# Fitting a nanobody to the strands and loops of an HMA domain

An exposed β-sheet poses a mixed chemical problem: a binder must cover nonpolar side chains without leaving nearby charges and backbone groups unpaired. This site, on an HMA domain-containing protein from Gammaproteobacteria, combined such strands with largely polar loops.

Target sequence: MPNTCTDVMIHIVEELDDASINAIERELSSVDGVVSACVNEKARHLILVDYDPANIHASDLLHKVEHRGLHAQLVGL

Starting nanobody: DVQLVESGGGLVQPGGSLRLSCAASESISSYPLMAWYRQGPGEQRELVAVILLNGKQFYADSVKGRFTISRDNAKNMVYLLMSNLRPEDTAVYYCNRTDEPPWGQGTQVTVSS

All structures and binding outcomes here came from computation, not experiment. Residues are numbered sequentially along each chain, not by an antibody scheme.

Initially, the binder's CDR2 lay across the target's strands, while CDR1 and CDR3 reached the loops. Each design was made from, and compared with, the best design so far.

## The strand face and its flanks

Design 1 combined Y59V and T98Y. Binder Tyr59 had shared a backbone hydrogen bond with target Gly76, and binder Thr98 had touched target Ala43. Predicted affinity fell. The backbone bond survived and the new tyrosine reached target Lys42, but binder Tyr37 and Leu52 lost their contacts, suggesting a shifted fit.

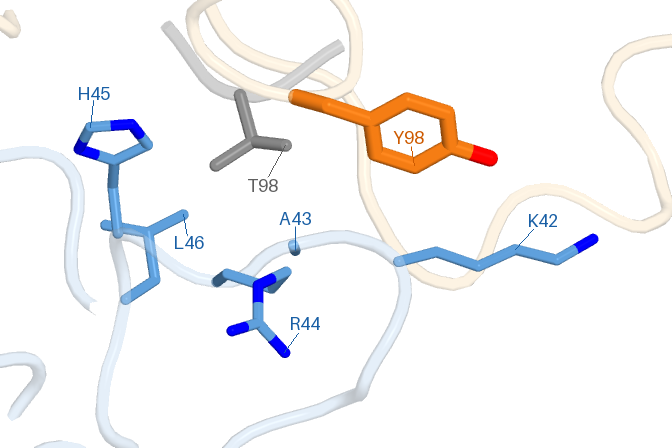
T98Y, with the old side chain gray, the new one orange, and target residues including Lys42, Ala43 and His45 blue. Each close-up shows one of several predicted models, with close polar atoms joined by dashes; some don't hold up in repeat predictions, and the text doesn't count them.

Design 2 paired F58W with Y59W. Next to Tyr59's backbone bond, binder Phe58 had nestled among target Asp7, Val8, Met9, Leu48, Val75, Gly76 and Leu77. The pair was predicted to destabilize the complex greatly. No reliable binding geometry emerged, perhaps because the indoles were too bulky.

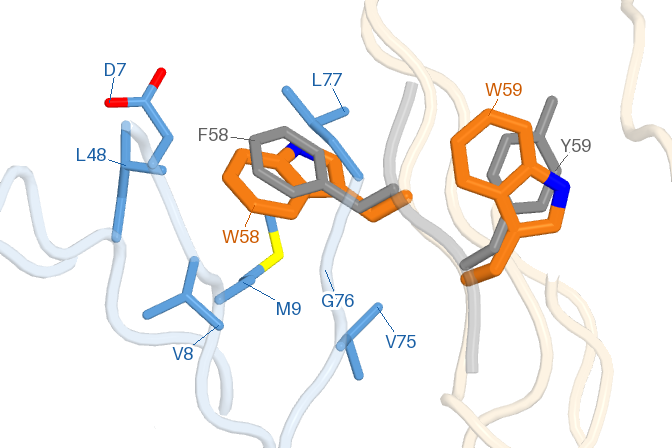
F58W and Y59W near target Met9, Val75 and Gly76.

Design 3 joined F58W, in that same hollow, to E100D, whose original glutamate lay near the like-charged target Glu15. It was a far poorer predicted binder and could not be placed with confidence. Suspicion fell on the recurring tryptophan, although it had not been isolated.

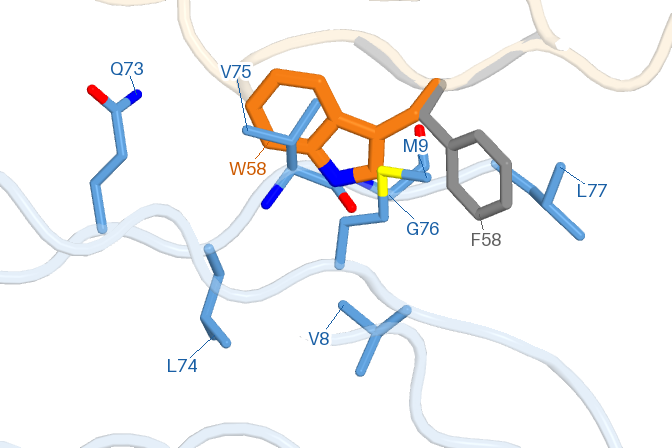
F58W laid onto the earlier design's pose, near target Met9 and Val75.

Design 4 made the single swap F58Y, adding a hydroxyl to the ring between target Met9 and Val75. Predicted affinity hardly moved, and the swap was not kept. A new hydrogen bond to target Asp7 may have been offset by lost contacts, including that of binder Tyr37 with target His11.

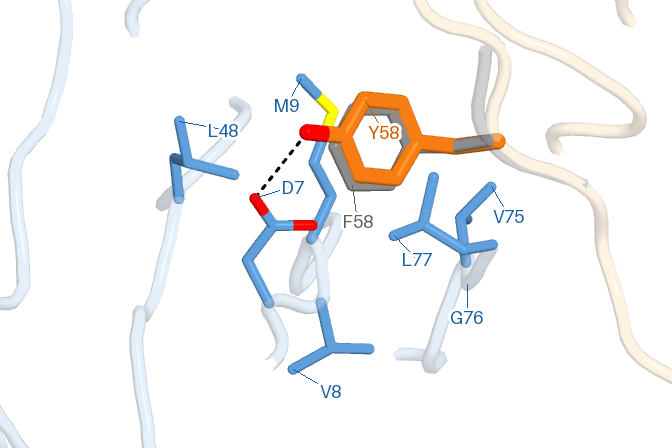
F58Y among target Asp7, Met9 and Leu48.

Design 5 carried Y59T and E100D, at positions beside target Gly76 and Glu15 respectively. By the model, it was less likely to bind. The backbone bond persisted and the like-charge encounter disappeared, but binder Val50 and Leu52 both left target Met9, possibly outweighing any electrostatic relief.

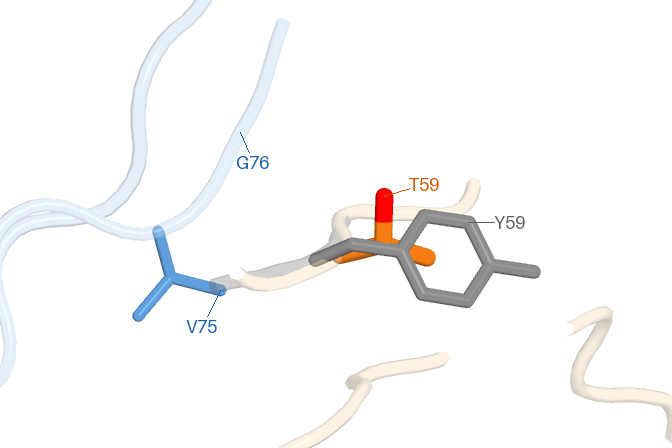
Y59T beside target Val75 and Gly76.

Design 6 enlarged two residues that had touched target Met9, through L52Y and F58W. Predicted affinity fell steeply. The model found no dependable arrangement, again consistent with crowding at binder position 58.

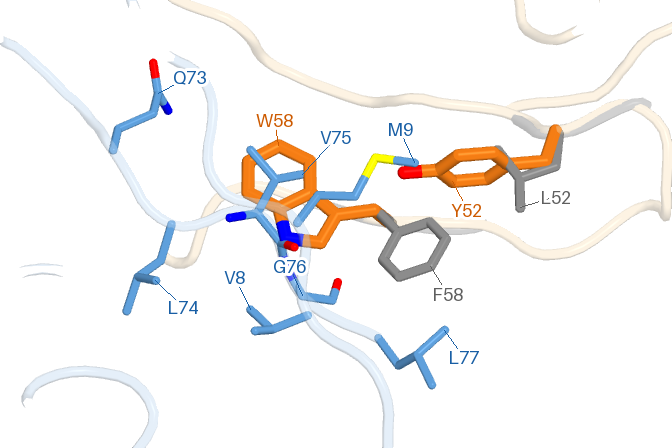
F58W and L52Y laid onto the earlier design's pose, near target Met9 and Val75.

## The loops and the neighboring hollow

Design 7 introduced P32S and D99Y. The proline had rested against target Asn40 and Lys42; the aspartate had hydrogen-bonded to target His11 and touched His45. Predicted binding was about unchanged, so neither swap advanced. The serine hydrogen-bonded to target Asn40 and the tyrosine covered target His11, Val13 and His45, but packing lost at binder Leu52, Lys56 and Thr98 may have cancelled the gains.

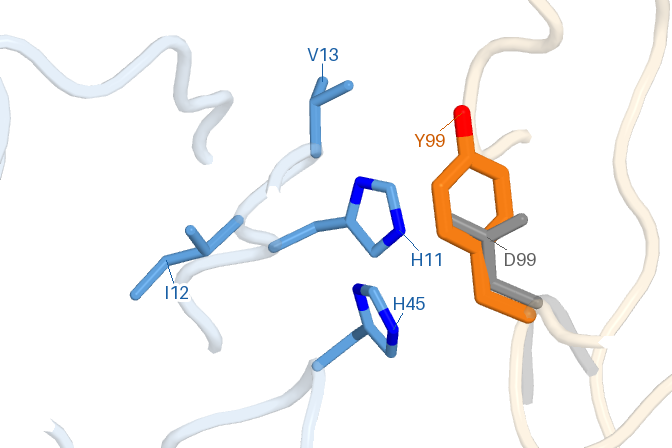
D99Y beside target His11, Val13 and His45.

Design 8 replaced the threonine against target Ala43 through T98M. The result was a much poorer predicted binder. Methionine only grazed target Ala43 and His45, while binder Tyr37 and Leu52 lost contact, as in design 1. A long side chain probably fitted badly here.

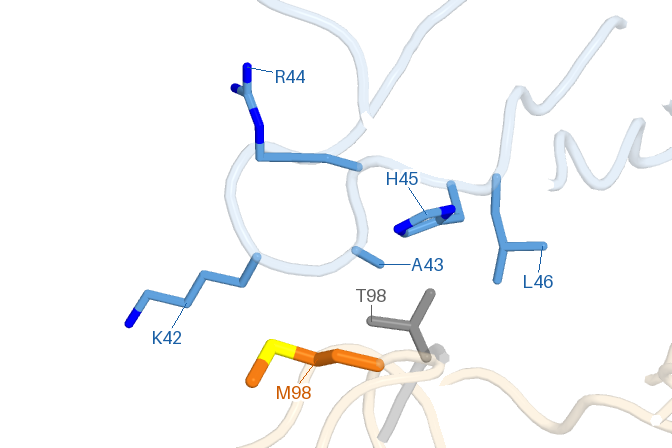
T98M near target Ala43 and His45.

Design 9, F58M, removed the aromatic ring from the hollow around target Met9 and Leu48. This was predicted to destabilize the complex severely. Methionine kept the ring's neighbors except target Leu77, but binder Val50 and Leu52 lost target Met9. A flexible chain apparently could not brace the interface as a flat ring did.

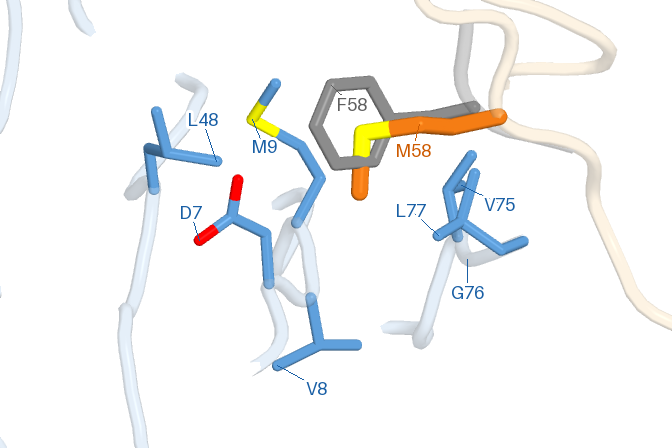
F58M among target Met9, Leu48 and Leu77.

Design 10 combined P32G, at the contact with target Asn40 and Lys42, and Y59I, at the bond to target Gly76. Predicted affinity dropped. That bond held, but glycine scarcely reached Asn40, and binder Leu47 lost its backbone hydrogen bond to target Gln73. Either swap could have been responsible.

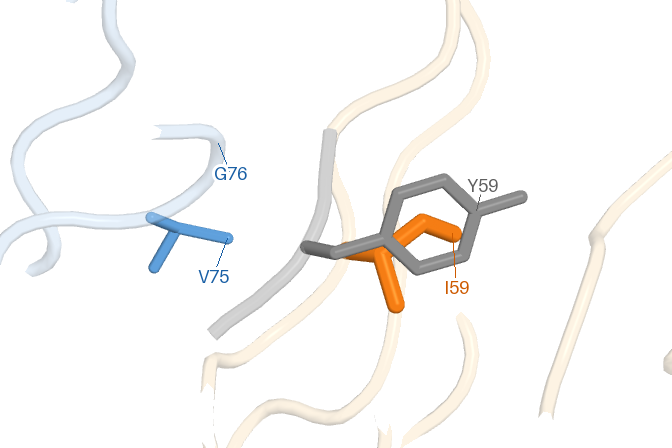
Y59I beside target Val75 and Gly76.

## The hollow and the histidines

Design 11 brought together F58Y and D99Y, replacing the phenylalanine in the hollow and the aspartate bonded to target His11. Predicted affinity rose, making this the best design so far, and both swaps were carried forward. Binder Tyr58 hydrogen-bonded to target Asp7, while binder Tyr99 covered target His11, Val13 and His45. Unlike in designs 4 and 7, no contacts were lost elsewhere, which may explain the combination's advantage.

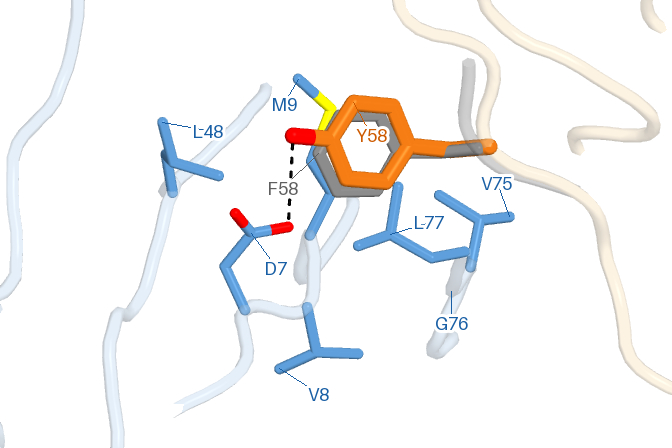
F58Y beside target Asp7, Met9 and Val75.

Design 12 paired P32L, beside target Asn40 and Lys42, with Y58F, removing the hydroxyl bonded to target Asp7. The model judged binding less likely. Leucine made only marginal contact with Asn40, and binder Tyr37 lost a hydrogen bond to target His11. Both swaps may have contributed.

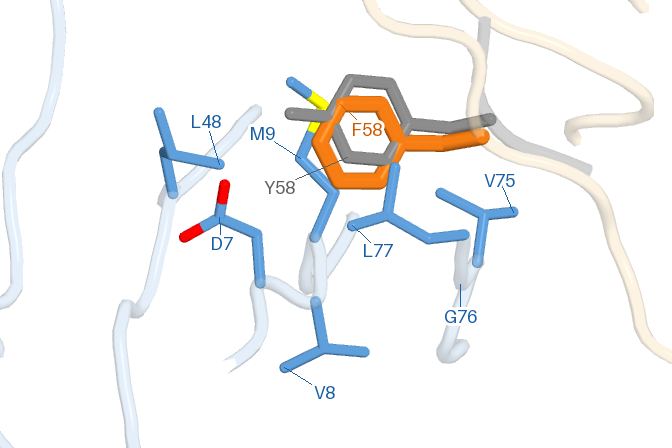
Y58F among target Asp7, Val8 and Met9.

Design 13 made Y58W alone, replacing the tyrosine that filled the hollow. Predicted affinity plunged, and no trustworthy placement remained. Tryptophan was therefore enough to do the damage, most likely because its fused rings exceeded the available space.

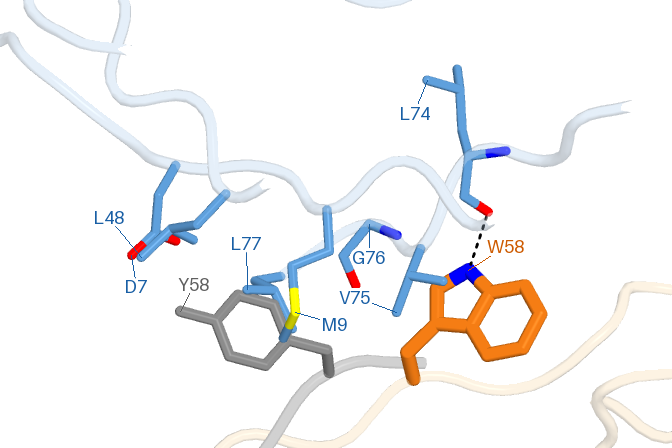
Y58W near target Met9, Leu48 and Val75.

Design 14 shrank the same tyrosine through Y58S and added T98D at the contact with target Ala43. It was far less likely to bind, by the model. The aspartate hydrogen-bonded to the backbone of target Arg44 and His45, but serine touched only target Met9. The new bonds apparently could not repay a largely emptied hollow.

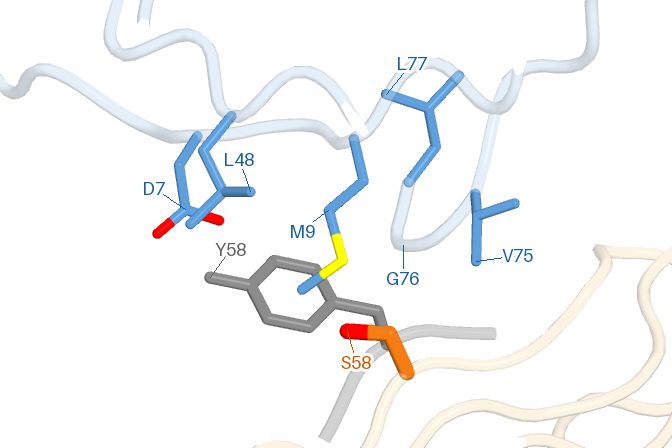
Y58S among target Asp7, Met9 and Leu48.

## Around target Met9 and the rim

Design 15 applied L33Y to a leucine that had leaned on target Ala43 and Leu46. The swap was predicted to stabilize the complex and was retained. Tyrosine kept both contacts and extended to target Met9 and Asn40, while binder Val50 and Thr98 gained target Leu46. The ring probably filled spare room between strand and loop.

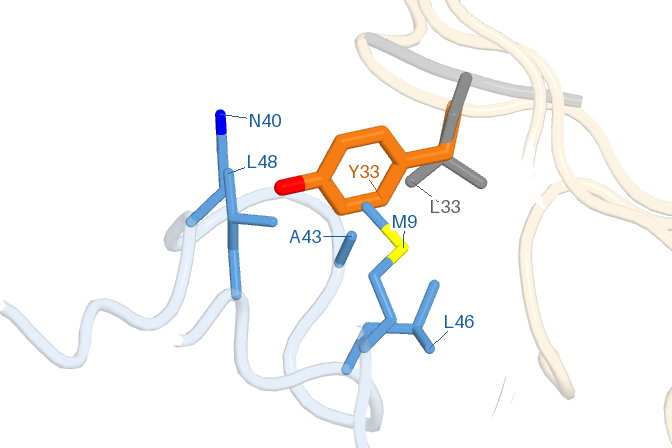
L33Y among target Met9, Asn40, Ala43 and Leu46.

Design 16, P32E, changed only the proline against target Asn40 and Lys42. It gave a poorer predicted binder. Glutamate merely brushed Asn40 and formed no salt bridge with Lys42, suggesting that proline's compact, rigid ring mattered more than a complementary charge.

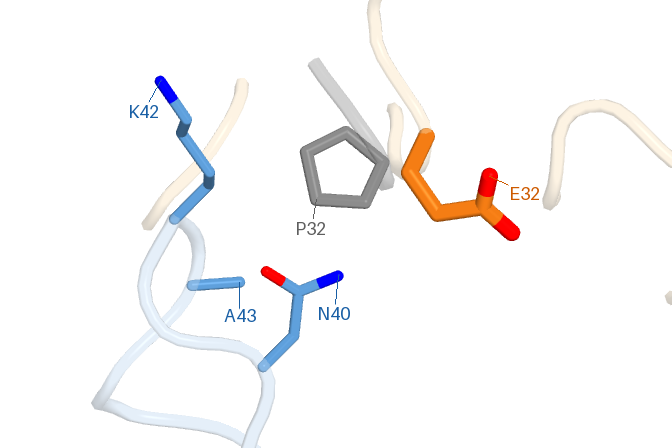
P32E near target Asn40 and Lys42.

Design 17 made the swap L52T, at a leucine by then only faintly in contact with target Met9. Predicted affinity rose, and this became the best design so far. Threonine's contact was just as faint, and binder Tyr33 lost target Asn40, so the contacts did not explain the gain.

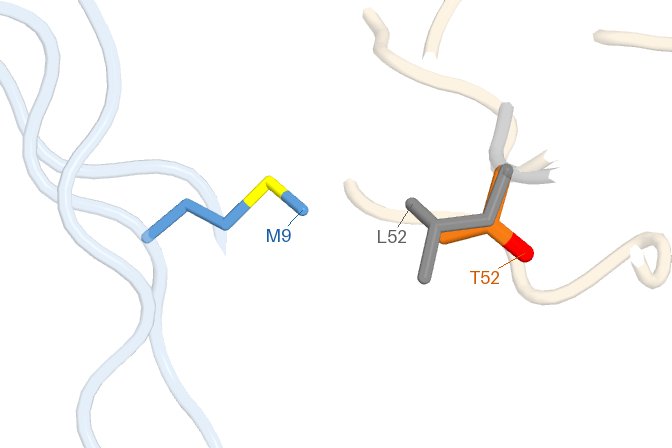
L52T beside target Met9.

Design 18, Y58K, replaced the ring lying against target Asp7, Met9, Leu48 and Val75 through Leu77. The swap was predicted to destabilize the complex. Lysine formed a salt bridge with Asp7 but gave up Leu48, Val75 and Leu77, implying that nonpolar coverage was worth more than the ion pair.

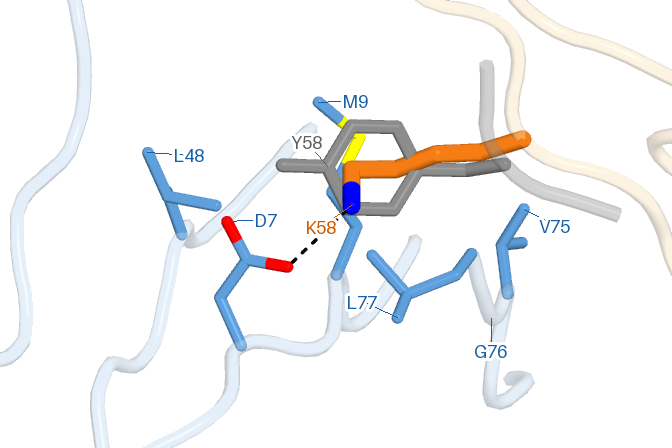
Y58K among target Asp7, Met9 and Gly76.

Design 19 combined K56W and Y99F. The lysine had formed a salt bridge with target Asp7 and touched Leu77; the tyrosine had covered target His11, Val13 and His45. Predicted affinity fell sharply, leaving no credible bound structure. Trading the salt bridge for a bulky ring was a plausible cause, though the missing hydroxyl could not be excluded.

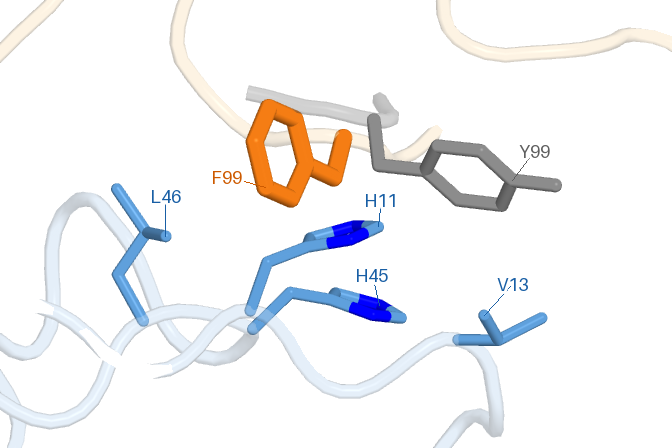
Y99F beside target His11, Val13 and His45.

## The whole interface

Design 17, carrying L33Y, L52T, F58Y and D99Y, was the best overall. It was a far better predicted binder than the start, with a confidently modelled interface.

Final nanobody: DVQLVESGGGLVQPGGSLRLSCAASESISSYPYMAWYRQGPGEQRELVAVITLNGKQYYADSVKGRFTISRDNAKNMVYLLMSNLRPEDTAVYYCNRTYEPPWGQGTQVTVSS

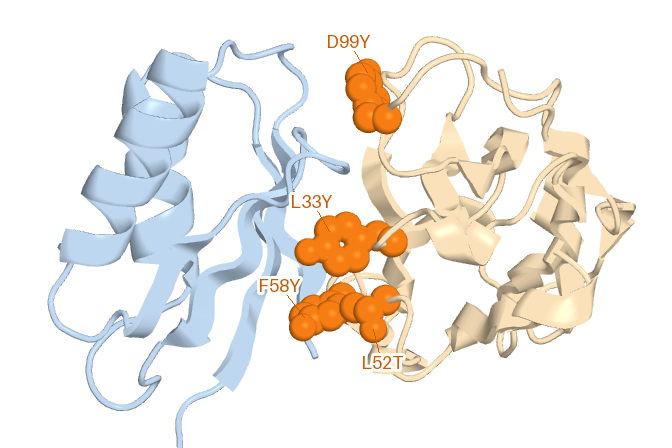
The final complex, with the target pale blue, the binder pale orange, and side chains that differ from the start as orange spheres.

The predictions favored a single aromatic ring at binder position 58, in the hollow around target Met9, Leu48 and Val75. Fit seemed more important than the hydroxyl, whose bond to target Asp7 was absent from the final model. They also favored binder Tyr33 between strand and loop, Tyr99 over the target histidines when paired with Tyr58, and threonine at position 52.

Around this core, the favored binder kept compact Pro32 and Thr98, the Lys56 salt bridge, Tyr59 with its backbone bond, and framework contacts from Tyr37, Leu47 and Lys64. The predictions argued against tryptophan or the tested nonaromatic residues at 58, long side chains at 98, glutamate at 32, and polar bonds bought at the cost of broad packing.